The starting design is a 94-residue minibinder that sits against a PadR N-terminal domain-containing transcription regulator from Actinomycetes, mainly through its fourth and fifth helices.

Target sequence: MSEPSEAEWLRGALPFLALLTLRDGALHGYAIAQRLEELSLFGLKVGTLYPVLNRLESQDLVRAEWVAGDGGPGRKQYALTDAGRTRLDSMSDAWGDFASRMAAAIAPTTTRSTR

Starting binder sequence: PPPLSRAEARYLLRALRRSPLPEVREFFRESDDEDLMRAATEADFSGFSSETIEGMMARLADFAEETEDERAAELAERFFELAYEELKRRRRAA

The two are predicted to dock like this:
């Protein structure tokens, strides 16, 4: 269960996280929501995900298409565009650098001292 | 989330069936009215397969993003959440 401060961070990171779920292939919107929930990214209302996906589509970072279902109505599938993959790679690198600097800043200045 | 009232469900279904988005309009016109009402007002999706519920969710999301009717958009988001909770319930029972 997410703490209130974690929910604020997740809301800001949601565009990046949505792109990240699509790294290994196209997914339906429900599957994207499931992936985010499995990462313990609680506090996220599924209704907030779809406006983000539509915004990413308007920015040409994802592409959405209706795909025929087996025995049922078609479902909407999302996939990264080339621009989306480039954006994901750039954001992944930037986040890695940021996380490293945050970890260093949080660590005690005497982290090498014996206990 | 709480289910919709009957008046809310009727308002939403009317808006969905008049949507300019063909995928939305056709789905909700072709789906059984009583099954849709039970799903919206009682969270009883027994008339729909999981695949159909997934398709319904995508259509509700598209409708909520595209419509200028804020009341209908809010109701669509609530119906969407009911559908999502149902899929999660089915997944746990499998």
């Amino acid at each position: 269960m997410s703490e209130p401060s974690e929910a604020e961070w997740l809301r800001g990171a949601l565009p990046f996280l949505a792109l990240l779920t699509l790294r290994d292939g196209a997914l339906h919107g429900y599957a994207i929501a499931q992936r985010l929930e499995e990462l313990s990214l609680f506090g996220l209302k599924v209704g907030t995900l779809y406006p983000v996906l539509n915004r990413l589509e308007s920015q040409d970072l994802v592409r959405a298409e209706w795909v025929a279902g087996d025995g049922g109505p078609g479902r909407k599938q999302y996939a990264l565009t080339d621009a989306g993959r480039t954006r994901l790679d750039s954001m992944s690198d930037a986040w890695g650098d940021f996380a490293s600097r945050m970890a260093a800043a949080i660590a005690p200045t005497t982290t090498r001292s014996t206990r | 989330p709480p289910p919709l009232s009957r008046a809310e469900a009727r308002y939403l279904l009317r808006a969905l069936r008049r949507s300019p988005l063909p995928e939305v309009r056709e789905f909700f016109r072709e789906s059984d009215d009583e099954d849709l009402m039970r799903a919206a007002t009682e969270a009883d999706f027994s008339g729909f397969s999981s695949e159909t519920i997934e398709g319904m969710m995508a259509r509700l999301a598209d409708f909520a993003e595209e419509t200028e009717d804020e009341r209908a958009a809010e109701l669509a988001e609530r119906f969407f959440e009911l559908a999502y909770e149902e899929l999660k319930r089915r997944r746990r029972a499998a």

On binder helix 4, E54 and D62 form salt bridges with target R75 and K76, while A58 and R59 lie against target W66. Helix 5 brings F80, Y84 and L87 to a patch formed by target Y30, A33, V46 and Y50. From helix 2, E23 and F27 reach target W66 and P73.

All structures and binding effects here are computed predictions, not experimental findings. Each variant is compared with its parent sequence, the best design up to that point.

## Variant 1: L87F

Binder L87, on helix 5, rests against target Y30. Can L87F be made without losing binding?

Prediction: No, binding likely drops. The variant has no reliable bound structure. Phenylalanine could in principle stack with tyrosine, but its rigid ring may not fit the space that leucine fills.

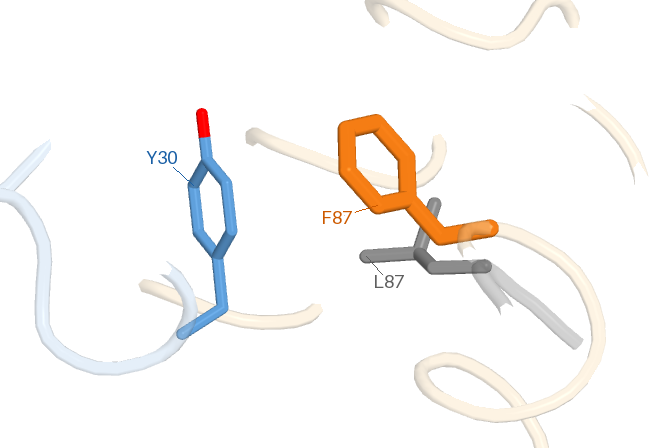
L87F beside target Y30, with the old side chain in gray, the new one in orange and the target in blue. These views use one predicted model apiece and draw its polar contacts as dashes; the text follows the consensus of the predictions, so the two can differ.

## Variant 2: E51K

Binder E51, on helix 4, only grazes target G69, D70, P73 and R75. Would E51K bind less well than the parent sequence?

Prediction: Yes, it is expected to bind less well. Its placement on the target is uncertain, though repulsion between the new lysine and target R75 is a plausible cause.

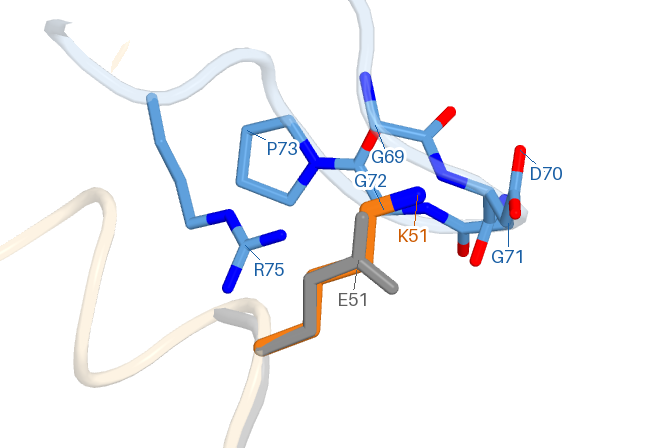
E51K overlaid on the parent's pose, near target G69 through P73 and R75.

## Variant 3: E54L

Binder E54 touches target Y30 and makes a salt bridge with target R75. Would E54L count as an affinity-maturing change?

Prediction: No, modelled affinity stays about flat. Leucine contacts target H28, Y30 and R75, while binder E51 takes over the salt bridge. The packing and the replacement bridge may offset the lost charge. The parent sequence keeps E54.

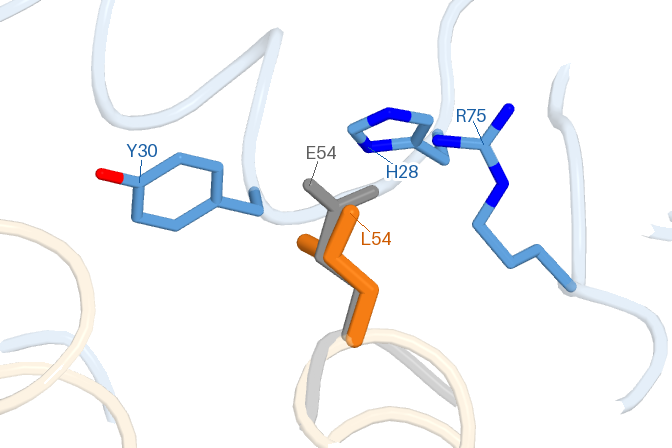
E54L with target H28, Y30 and R75.

## Variant 4: A58S

Binder A58, on helix 4, lies against target W66. Can A58S be introduced without sacrificing binding?

Prediction: Yes, binding should improve, and A58S is carried forward. Serine keeps the same contact, so the gain has no obvious structural explanation. A small polar group may suit a site so close to target K76.

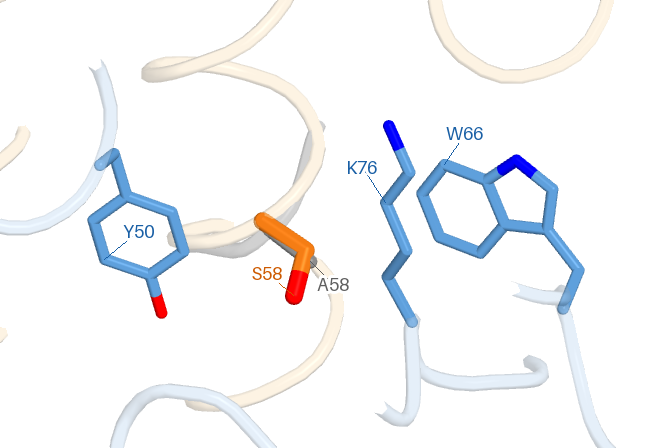
A58S with target Y50, W66 and K76.

## Variant 5: E23F/R59N

Binder E23 and R59 both touch target W66, and R59 also hydrogen-bonds to the backbone of target G74. Would E23F/R59N bind less well than the parent sequence?

Prediction: Yes, predicted binding is far weaker, and no dependable pose emerges. Asparagine may be too short to reach the target loop, and phenylalanine may fit poorly beside the tryptophan. This pairing cannot separate the two effects.

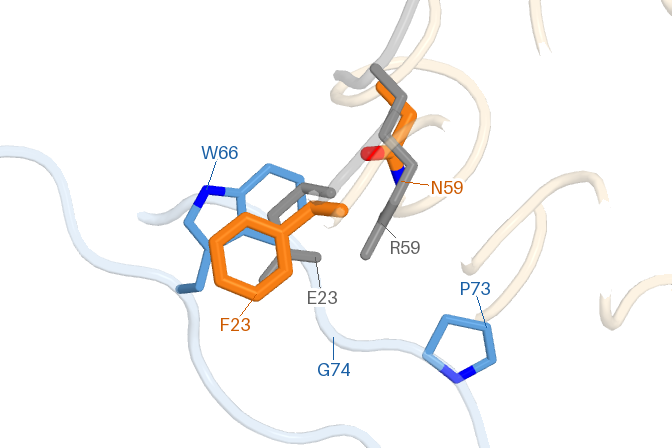
E23F/R59N with target W66, P73 and G74.

## Variant 6: E54D

Binder E54 lies against target Y30 and pairs with target R75. Would E54D, one methylene shorter, mature affinity?

Prediction: Yes, computed affinity rises, and E54D joins the parent sequence. Aspartate keeps the salt bridge and hydrogen-bonds to target H28. Binder S58 now touches target K76, and binder L87 gains a backbone hydrogen bond to target Y30. These gains may outweigh two lost links, from binder E51 to the target D70 backbone and from binder K88 to target E37.

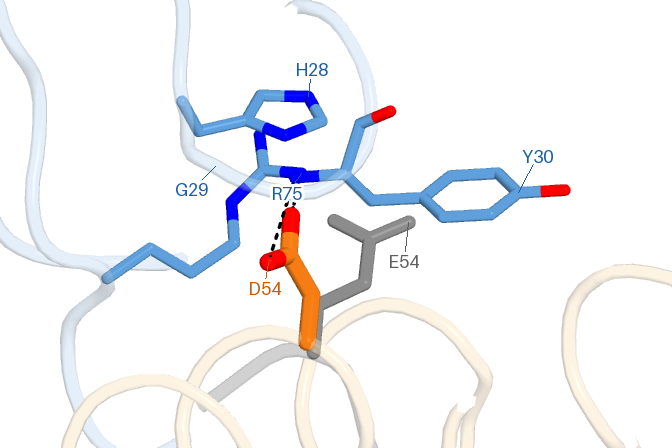
E54D with target H28, G29, Y30 and R75.

## Variant 7: R59I

Binder R59 leans on target W66 and hydrogen-bonds to the target G74 backbone. Can R59I be made at no cost to binding?

Prediction: No, binding likely falls. Isoleucine still touches target W66, but its side chain cannot donate a hydrogen bond, which probably loosens the hold on the loop. Binder E23 also loses contact with target W66, and a new hydrogen bond from binder D62 to target N54 apparently fails to compensate.

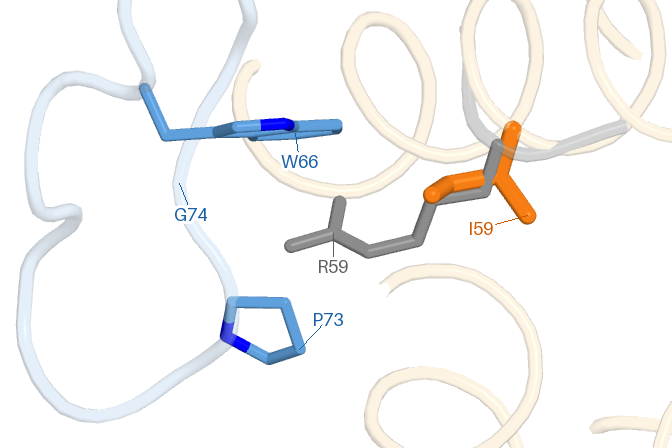
R59I with target W66, P73 and G74.

## Variant 8: E23M/R59G

Binder E23 and R59 meet target W66 from different helices, with R59 also reaching target G74. Would E23M/R59G bind more weakly than the parent sequence?

Prediction: Yes, weaker binding is expected. Methionine touches target W66 and P73, but glycine hardly reaches the tryptophan, and binder S58 loses contact with target K76. Removing arginine's packing and hydrogen bond is a likely cause, though methionine may contribute.

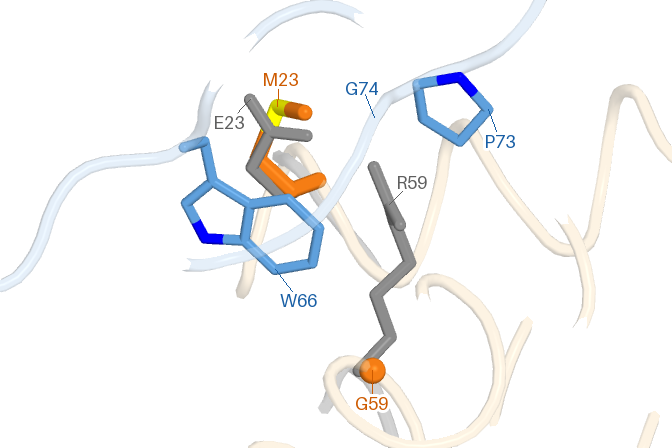
E23M/R59G with target W66, P73 and G74.

## Variant 9: E23Y

Binder E23, on helix 2, rests on target W66. Would E23Y alone be an affinity-maturing change?

Prediction: No, it erodes predicted affinity. Tyrosine keeps the contact, and binder K88 regains its salt bridge with target E37, so the contacts do not explain the drop. An aromatic residue on the target does not necessarily call for an aromatic partner.

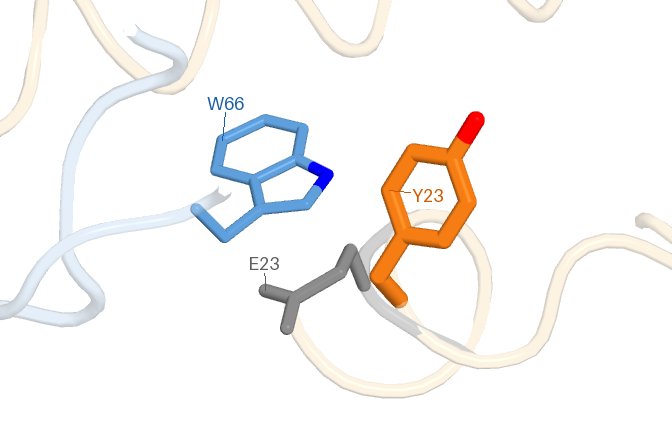
E23Y beside target W66.

## Variant 10: E51V/S58D

In the parent sequence, binder E51 touches target R75, and binder S58 touches target W66 and K76. Can E51V/S58D be made without losing binding?

Prediction: Yes, binding should improve, and both changes are carried forward. Valine stays against target R75, while aspartate keeps serine's contacts and adds a hydrogen bond to the target K76 backbone. That bond and a negative charge near the lysine plausibly help, but neither change is tested alone.

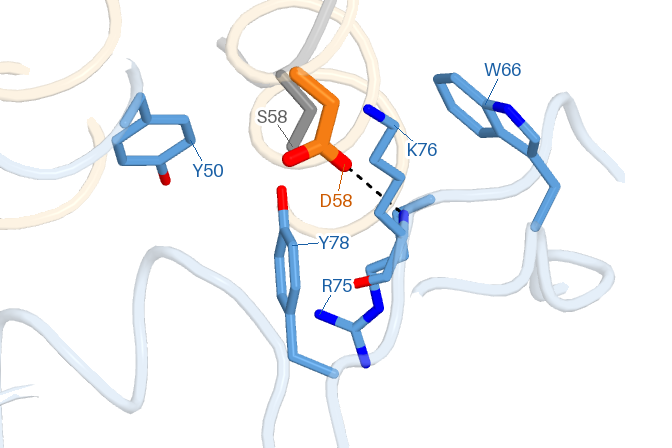
S58D with target Y50, W66, R75, K76 and Y78.

## Variant 11: R59L

Binder R59 still spans target W66 and the G74 backbone. Would R59L bind less well than the parent sequence?

Prediction: Yes, modelled binding is much weaker. Leucine contacts target W66 and P73 but gives up the hydrogen bond. Some contacts form elsewhere, including a hydrogen bond from binder D58 to target Y50, while binder E65, L87 and R91 each lose an interaction. As with isoleucine, hydrophobic packing seems unable to replace arginine's long reach and polar tip.

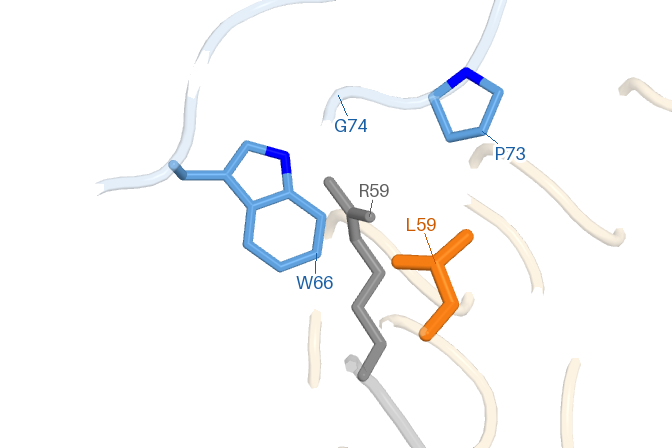
R59L with target W66, P73 and G74.

## Variant 12: D62V

Binder D62, on helix 4, forms a salt bridge with target K76 and a hydrogen bond with target N54. Would D62V mature affinity?

Prediction: No, computed affinity falls sharply. Valine touches target K76 but makes neither polar interaction, probably the main cost. Binder V51 and D54 also lose packing against target R75, and new contacts, such as binder M57 with target Y30, do not appear to make up the difference.

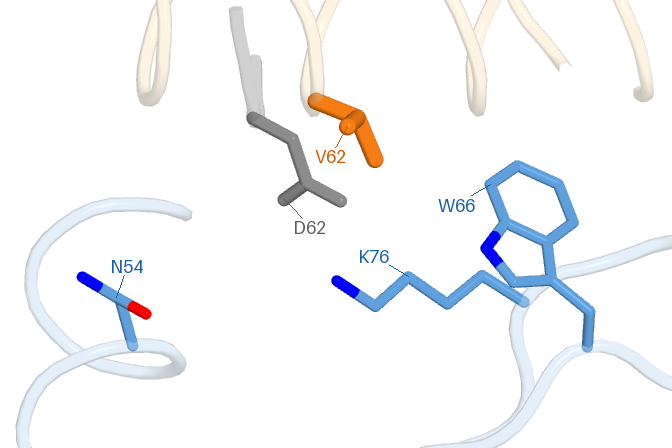
D62V with target N54, W66 and K76.

## Variant 13: V51T/K88R

Binder V51 rests on target R75, while binder K88, on helix 5, only brushes target Y30 and E37. Can V51T/K88R be introduced without harming binding?

Prediction: No, binding likely drops a great deal. Threonine keeps valine's contact, arginine forms a salt bridge with target E37, and binder T52 meets target P73. These contacts do not account for the loss, and neither change can be singled out.

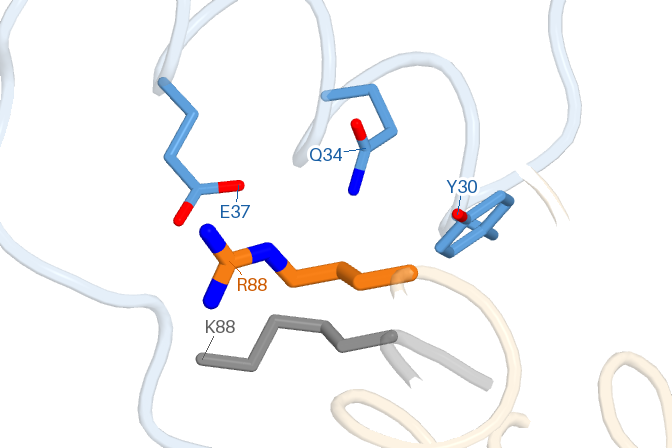
K88R with target Y30, Q34 and E37.

## Variant 14: G55Y

Binder G55, on helix 4, makes only glancing contact with target W66, G74 and R75. Would G55Y bind less well than the parent sequence?

Prediction: Yes, it is expected to bind far less well, and it cannot be placed reliably on the target. Glycine probably lets the helix approach the target loop closely, leaving too little room for a tyrosine ring.

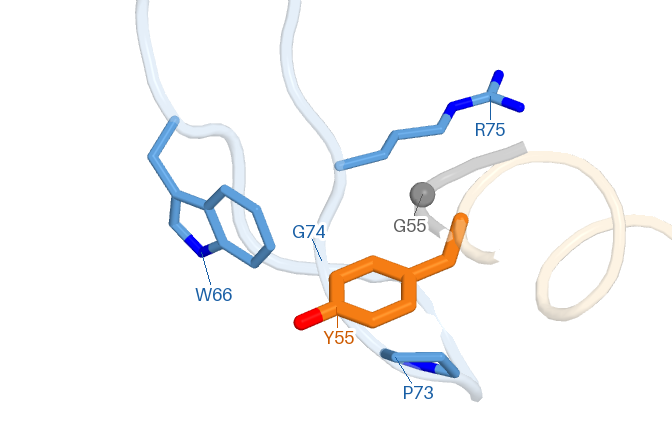
G55Y with target W66, P73, G74 and R75.

## Variant 15: D54E

In the parent sequence, binder D54 touches target R75 and forms a salt bridge with it. Would D54E, which restores the starting residue, mature affinity?

Prediction: Yes, predicted affinity rises, and D54E is kept. Glutamate holds the salt bridge and reaches target Y30 again, although binder Y84 loses contact with target A33. The preference seen in variant 6 is reversed, possibly because aspartate no longer hydrogen-bonds to target H28 once E51V/S58D is present.

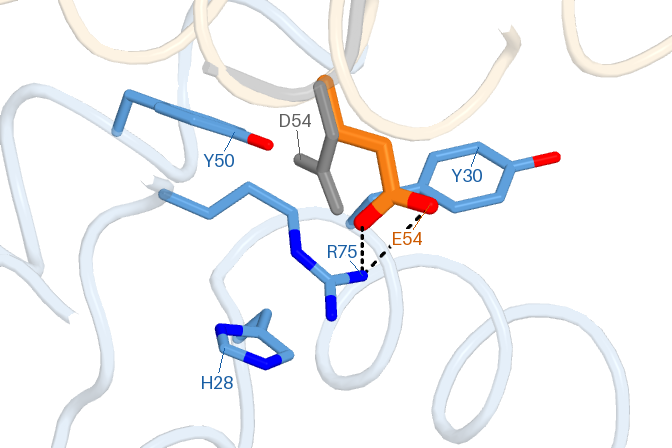
D54E with target H28, Y30, Y50 and R75.

## Variant 16: R91E

Binder R91, on helix 5, touches target Q34 and forms a salt bridge with target E37. Can R91E be made without losing binding?

Prediction: Yes, binding should hold about steady. Glutamate hydrogen-bonds to target Y30 and Q34, binder K88 takes over the bridge to target E37, and binder E81 hydrogen-bonds to the target G47 backbone. These exchanges seem to balance, and the parent sequence keeps R91.

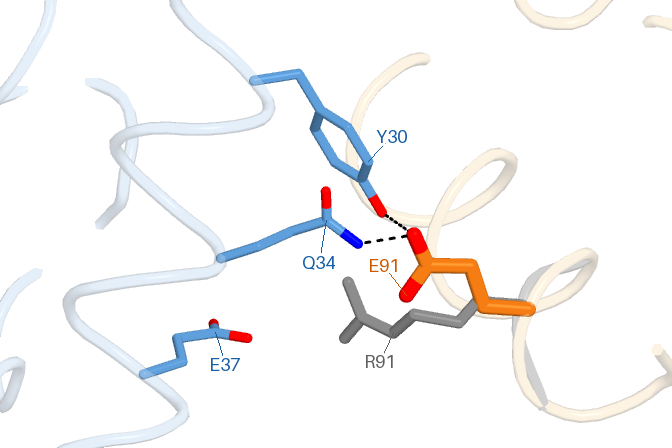
R91E with target Y30, Q34 and E37.

## What the target wants from a binder

The best design is variant 15. It differs from the start by E51V/A58D and is predicted to bind far better, with a confidently modelled interface.

Final binder sequence: PPPLSRAEARYLLRALRRSPLPEVREFFRESDDEDLMRAATEADFSGFSSVTIEGMMDRLADFAEETEDERAAELAERFFELAYEELKRRRRAA

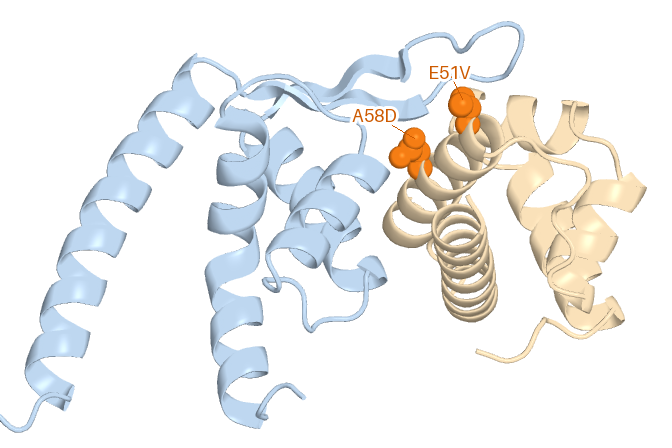
The final complex, with the target in pale blue, the binder in pale orange and the side chains that differ from the start as orange spheres.

The predictions favor acidic side chains on binder helix 4 facing target R75 and K76. These are aspartate at 62, aspartate at 58 (tested together with valine at 51), and an acid at 54 whose best length depends on its neighbours, though leucine is tolerated there in the starting design. They also favor arginine at binder position 59, which both lies against target W66 and hydrogen-bonds to the target G74 backbone.

On binder helix 5, F80, Y84 and L87 cover the patch around target Y30, V46 and Y50. Only position 87 is tested, and leucine is preferred to phenylalanine there. Binder position 91 accepts either charge.

The predictions argue against a bulky residue at binder position 55, hydrophobic replacements at 59 or 62, lysine at 51, tyrosine at 23 and the V51T/K88R pair. An added salt bridge or a larger side chain is not enough in itself to improve predicted binding.